A tyrosine sits in a loop on the target's surface, with a proline, an isoleucine, a leucine and two phenylalanines close by along the chain. Together they form an oily patch, bordered by charged residues. The target is an arrestin-like N-terminal domain-containing protein from Cyanophyceae, and its partner here is a helical minibinder of 63 residues. Every structure and binding effect below is computed, and none has been measured.

The target sequence: MTTLKTPITLHLDRDAVSLGERLSGDFVWQPEDTERCPKKATVSILWSTEGRGKGDRHRVSSQILDPNMVLNLMERNHPFTFEIPLDAPISYDGFLFRLMWSVEVRITFPGLFSDKDTAVAPFQVLA

The starting binder: MRESIRERFEAGFTADSRRLLRRDPLAVLRRLDRMLPPDATAEEIDAVIQFYLRQAHRVNRRR

Computed backbone of the complex, before any changes:
């Protein structure tokens, strides 16, 4: 269950992994408007910083669903697996900044209806 | 805000710091965080993070 209303249910198998380990999960897209035909679906791991001023997002790895899977995206379970690079930053909650990891699912649509469906799930990267 | 925080990081980061990065990267992050002034800008904080990433790439280059 999410606190933000989104038609994407995003599940992670674990909420913490170590550098070099694999993070896995799945998502399901259940749109209210079934007439919208998606163009692309992408699952990414990313980290961002939070502190004084702007926070930047750093996309580490992305997996674009095969076009045949996009045609049958709705209400199907879509698993994913990412390996956390050994040289990636760890999660950090410090004095002047925080460093936070998450998985993002983003579903985009063609044409002038450039709306996106997005879901984000946080996780920890440990040493 | 300070214009060049980069020289400060380079001077303060030794070979011992690289060895520590493999063993306890949280300690390295805390050290870098403490090298920032309390009024550090977002740009200066980003510079610390980019410096950390460069050191992490060097330490963990395995192919």

The binder's third helix lies against the target loop that carries our tyrosine, Tyr92. Its fourth helix runs past target Phe97, Trp47 and Pro89 toward Asp87. Each candidate is made from, and compared with, the best design so far, which we call the baseline. All mutations are in the binder.

The first candidate is D33E. Binder Asp33, in the third helix, hydrogen bonds to target Tyr92 and to the backbone of Phe95 and Leu96. With this mutation, binding would probably be greatly improved, and the candidate becomes the baseline. Glu33 keeps those bonds and also rests against target Gly94 and Leu96. The charge is unchanged, so the extra methylene likely lets the carboxylate settle more snugly into the loop.

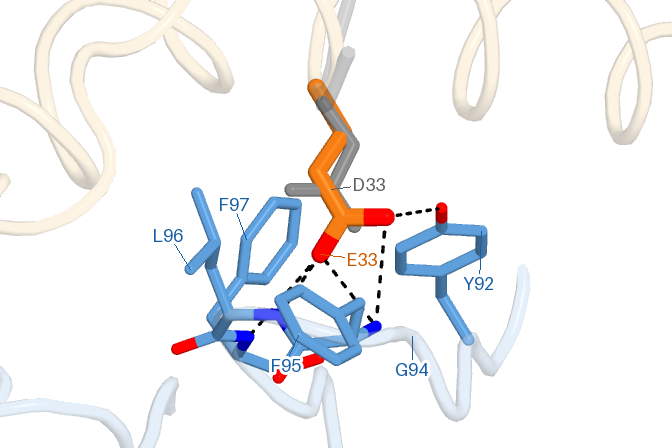
D33E beside target Tyr92 and Gly94 through Phe97, with the old side chain in gray, the new one in orange and target residues in blue. Here and below, any dashes link polar atoms that lie close in one sampled model; the text goes by what most predictions agree on, which may be fewer bonds.

D39S changes a binder loop residue that only grazes target Arg52. Compared with the baseline, it produces about equivalent predicted binding, so Asp39 stays. Serine is just as marginal a neighbor, which suggests that the negative charge contributes little here.

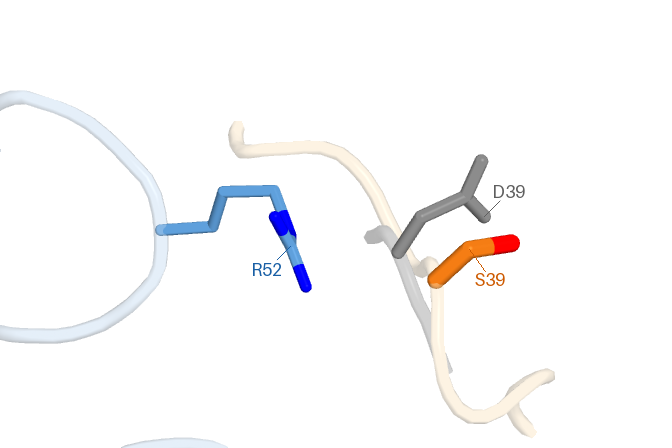
D39S near target Arg52.

D46R and L53V come together in the fourth helix. Binder Asp46 brushes target His58 and, in the starting model, lies near the like-charged Asp56. Binder Leu53 touches target Trp47, Ala88 and Pro89. This candidate is predicted to perform better than the baseline, and both mutations are carried forward alongside D33E. Arg46 forms a salt bridge with target Asp56 and hydrogen bonds to the backbone of Lys54, while Val53 still meets target Trp47 and Pro89. Turning repulsion into attraction is a plausible explanation, though this comparison cannot divide the credit.

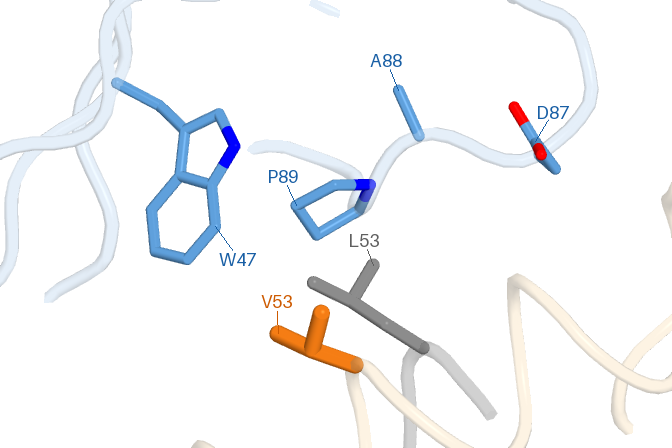
L53V with target Trp47, Asp87, Ala88 and Pro89.

Next are L36V and I45R. Binder Leu36, in a loop, leans on target Leu96, and Ile45, in the fourth helix, contacts target Arg52 and Phe97. For this pair, the prediction is much looser binding, and neither is kept. Val36 hardly reaches its old partner, and Arg45 bonds to the backbone of target Arg52 but leaves Phe97. Lost hydrophobic contact, or a positive charge placed beside another, could be responsible.

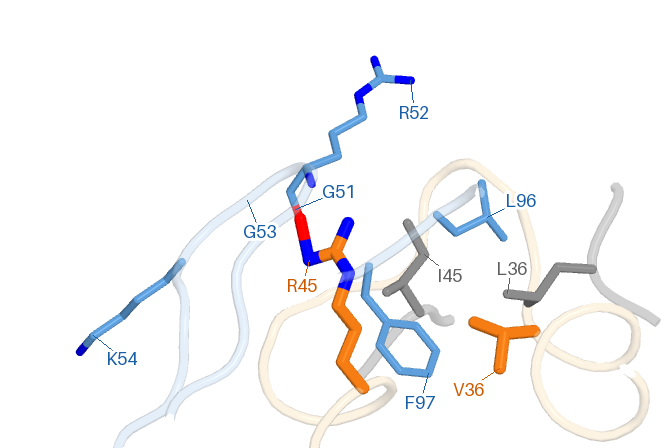
I45R and L36V with target Gly51 through Lys54, Leu96 and Phe97.

H57N replaces a histidine in the binder's fourth helix that hydrogen bonds to target Asp87. If it were adopted, binding would probably be compromised, so the baseline stands. Asn57 makes only glancing contact with the aspartate. Asparagine can donate hydrogen bonds too, but it seems too short to do so here.

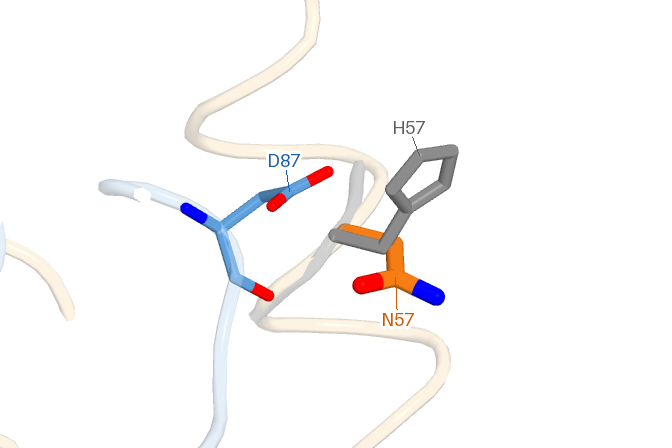
H57N beside target Asp87.

R46I is paired with N60D. Binder Arg46 holds target Asp56 and the Lys54 backbone, while binder Asn60 rests against target Asp87. Relative to the baseline, the mutations produce far looser predicted binding and are dropped. The complex cannot be modelled reliably, leaving no new contacts to inspect. Chemistry suggests two costs: isoleucine cannot form the salt bridge, and Asp60 would put one acid beside another.

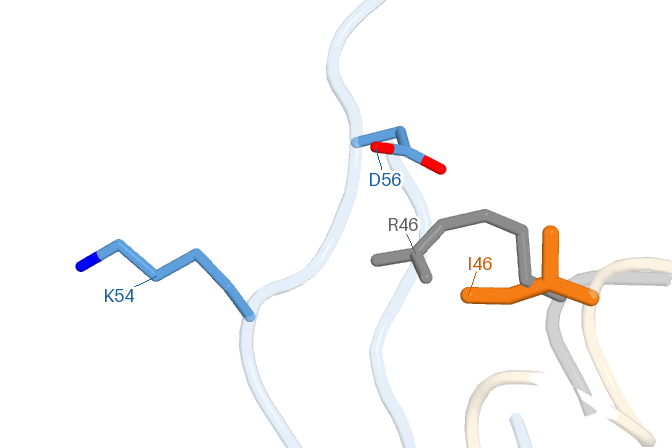
R46I, with the candidate laid onto the baseline's pose, near target Lys54 and Asp56.

Another candidate combines A40Q and Y52V. Binder Ala40, in a loop, hydrogen bonds through its backbone to target Arg52. The binder's own Tyr52 lies against target Pro89 and bonds to the backbone of Ile90. Against the target, this candidate is expected to perform far worse than the baseline, and it is set aside. No trustworthy bound arrangement emerges. Valine lacks both the ring and the hydroxyl of tyrosine, a likely cost, although Gln40 could also disturb the binder's loop.

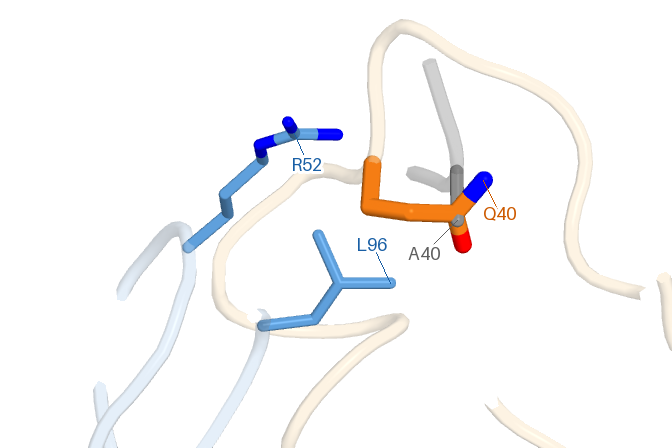
A40Q, superimposed on the baseline's pose, with target Arg52 and Leu96.

P25A and N60F alter separate helices. Binder Pro25 touches target Ile90 and Ala127, and binder Asn60 touches target Asp87. Here the binder is predicted to hold the target more loosely, so the baseline is unchanged. Ala25 loses target Ala127, Phe60 adds target Leu86, and binder Tyr52 loses its hydrogen bond. The added contact apparently fails to offset the losses, but neither mutation can be blamed alone.

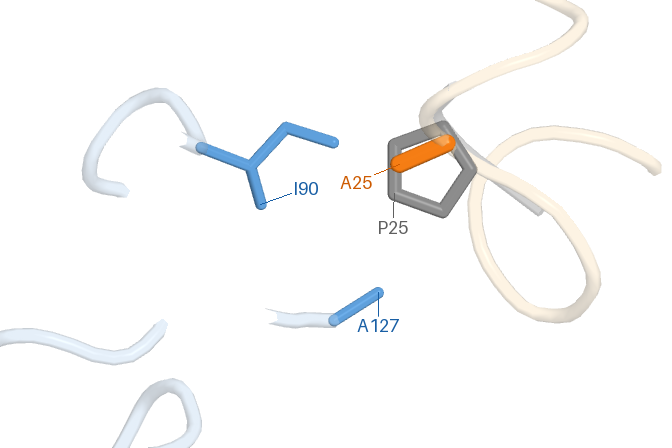
P25A with target Ile90 and Ala127.

E33Y returns to the third helix, where the baseline's Glu33 bonds to target Tyr92 and the backbone of Phe95, Leu96 and Phe97. With tyrosine in its place, binding would probably be severely compromised, and Glu33 stays. The binder finds no convincing placement. A bulky, neutral ring is presumably a poor substitute for a carboxylate, which can accept hydrogen bonds from several backbone amides at once.

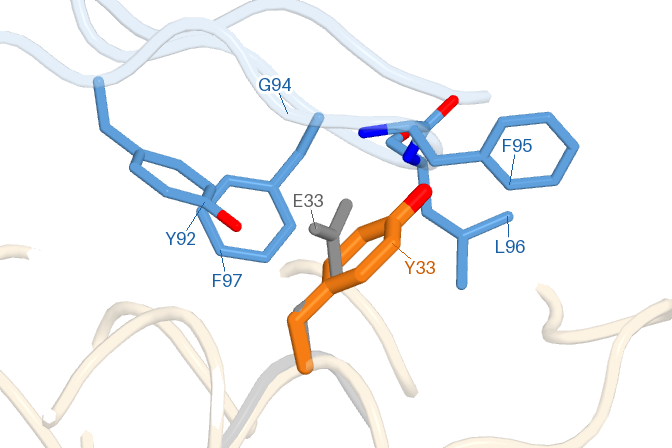
E33Y, laid onto the baseline's pose, with target Tyr92 and Gly94 through Phe97.

R46P changes only the binder arginine that engages target Asp56 and the Lys54 backbone. Next to the baseline, it gives much looser computed binding and is not kept. Pro46 touches the aspartate but makes neither the salt bridge nor the hydrogen bond. Their loss probably matters, and proline may also strain the helix.

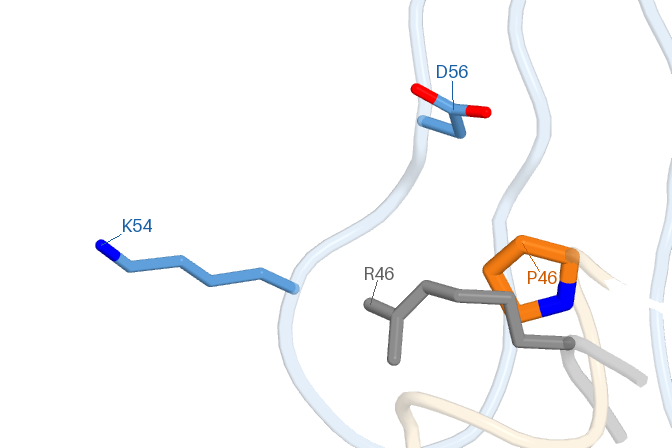
R46P near target Lys54 and Asp56.

H57R offers a positive charge where binder His57 hydrogen bonds to target Asp87. The candidate is predicted to perform worse than the baseline, so histidine remains. Arg57 lies against the aspartate without bonding to it in this model, and binder Tyr52 loses its bond to target Ile90. Taken with H57N, this suggests that histidine's size and shape suit the spot.

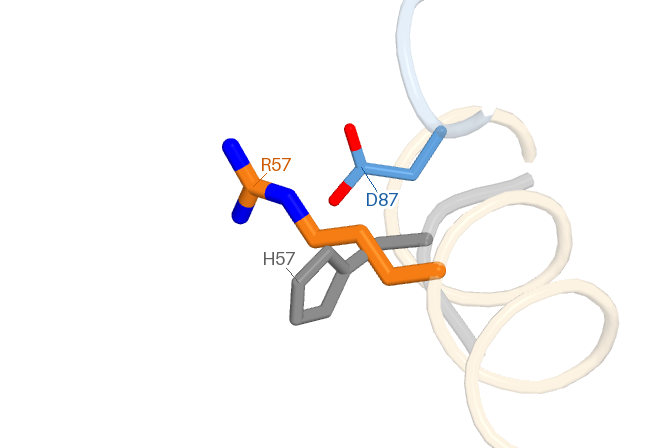
H57R beside target Asp87.

L26Y enlarges a residue of the binder's third helix that contacts target Ile90 and Tyr92. As for binding, the prediction is much like the baseline's, and Leu26 is retained. Tyr26 keeps both neighbors and adds a hydrogen bond to the backbone of target Asp93. That bond brings no evident benefit, perhaps because it merely replaces one with water.

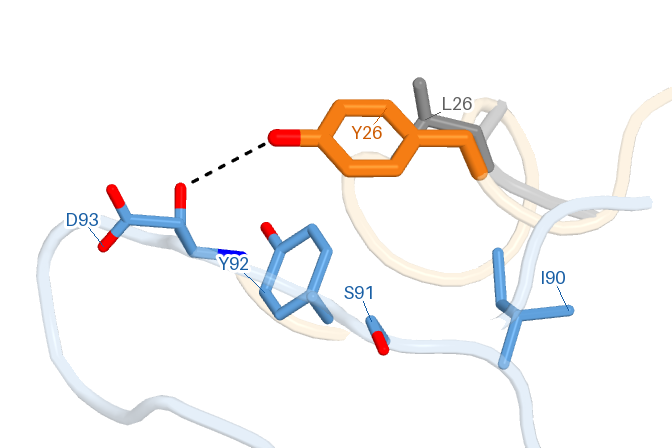
L26Y with target Ile90, Ser91, Tyr92 and Asp93.

I45W and R46H change adjacent binder residues. Ile45 touches target Arg52 and Phe97, and Arg46 bonds to target Lys54 and Asp56. If both were made, binding would probably suffer greatly, so neither goes forward. Trp45 spreads over more of the target, including Thr49, Glu50 and Gly51, and His46 keeps the backbone bond. However, the salt bridge disappears, and binder Ala40 and Ala42 let go of target Arg52. Those losses may outweigh the broader contact.

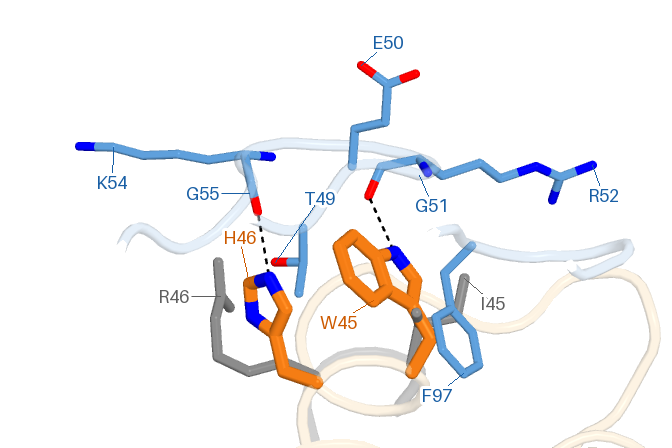
I45W and R46H with target Thr49 through Arg52, Lys54, Gly55 and Phe97.

E33D with H57R alters both the binder glutamate nestled in the target's Tyr92 loop and the histidine bonded to target Asp87. Compared with the baseline, the pair produces looser predicted binding and is left behind. Asp33 no longer reaches target Gly94 or the Phe97 backbone. Arg57 does form a salt bridge with target Asp87 this time, but that seems insufficient. The direction agrees with the earlier single mutations at both positions.

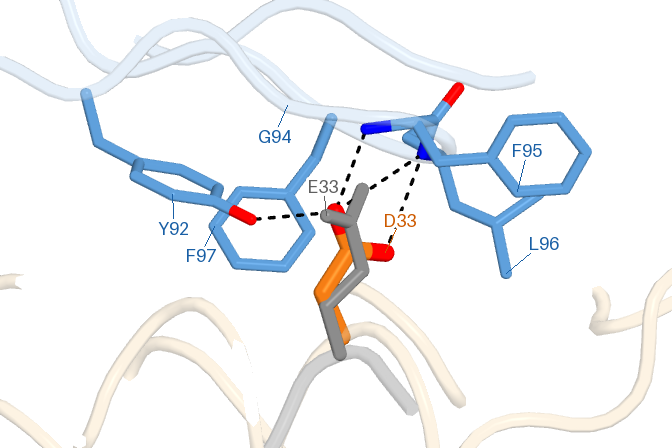
E33D with target Tyr92 and Gly94 through Phe97.

L26S puts a small polar residue where binder Leu26 meets target Ile90 and Tyr92. This candidate is expected to perform on par with the baseline, which stays as it is. Ser26 scarcely reaches either residue. Since tyrosine is tolerated as well, the contacts at this position probably contribute little.

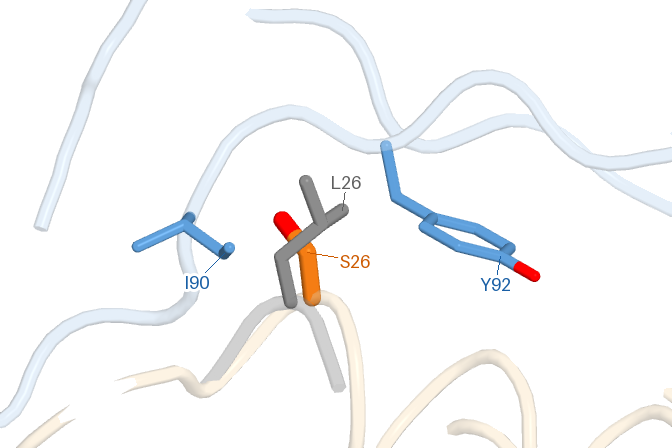
L26S with target Ile90 and Tyr92.

R63K swaps the binder's terminal arginine, which has no lasting contact with the target. The candidate is predicted to bind about as well as the baseline and is not adopted. Lys63 finds no steady partner either, as one might expect for a conservative change outside the interface.

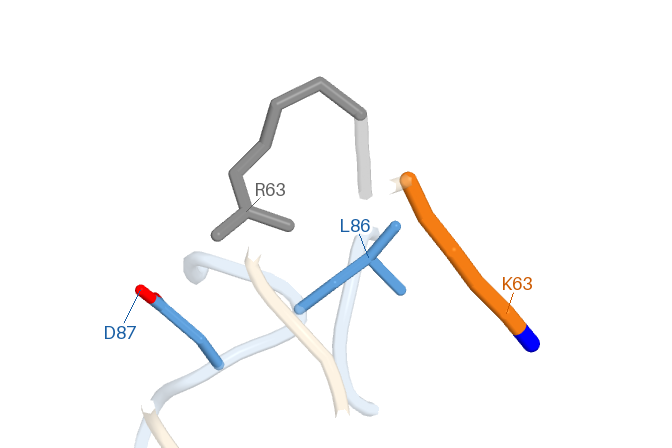
R63K with target Leu86 and Asp87.

R46I appears with R61H. Binder Arg46 bonds to target Asp56 and Lys54, whereas Arg61, in the binder's tail, only skims target Asp87. With these mutations, binding would probably be badly compromised, and the baseline holds. The modelling gives no dependable complex. Losing the salt bridge is the likelier cause, since every candidate that replaces Arg46 fares far worse, though R61H is never tested alone.

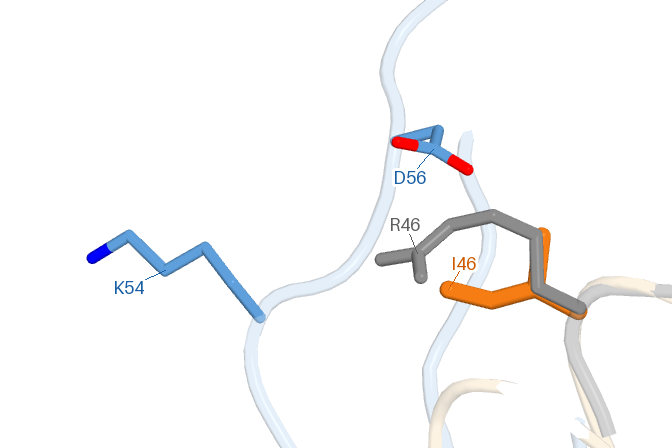
R46I, overlaid on the baseline's pose, beside target Lys54 and Asp56.

The best design overall carries D33E, D46R and L53V. It is predicted to bind far better than the starting binder, and its interface is modelled with confidence.

Its sequence: MRESIRERFEAGFTADSRRLLRRDPLAVLRRLERMLPPDATAEEIRAVIQFYVRQAHRVNRRR

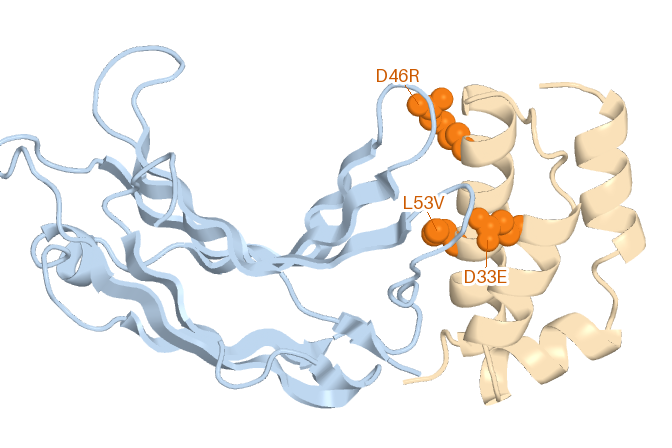
The whole final complex, with the target in pale blue, the binder in pale orange and the side chains from D33E, D46R and L53V as orange spheres.

So what does this target want from a binder? The predictions favor well-fitted polar groups around a hydrophobic center. The clearest preference is glutamate at binder position 33, reaching target Tyr92 and the backbone of Phe95 through Phe97. They also favor arginine at 46, opposite target Asp56, and histidine at 57, bonded to target Asp87.

Between these, the modelled binder covers target Trp47, Pro89, Ile90, Leu96 and Phe97 with its own Pro25, Leu29, Leu36, Ile45, Val48, Ile49, Tyr52 and Val53. Keeping these largely nonpolar side chains looks sensible, although the evidence comes only from contacts and paired mutations. Binder positions 26, 39 and 63 tolerate the substitutions tried.

The predictions argue against a shorter or aromatic residue at binder position 33, against giving up Arg46, and against asparagine or arginine at 57. Less certainly, they discourage arginine or tryptophan at 45, valine at 52 and an acid at 60. An added contact is no guarantee of better predicted binding, so check what each new side chain gives up as well as what it gains.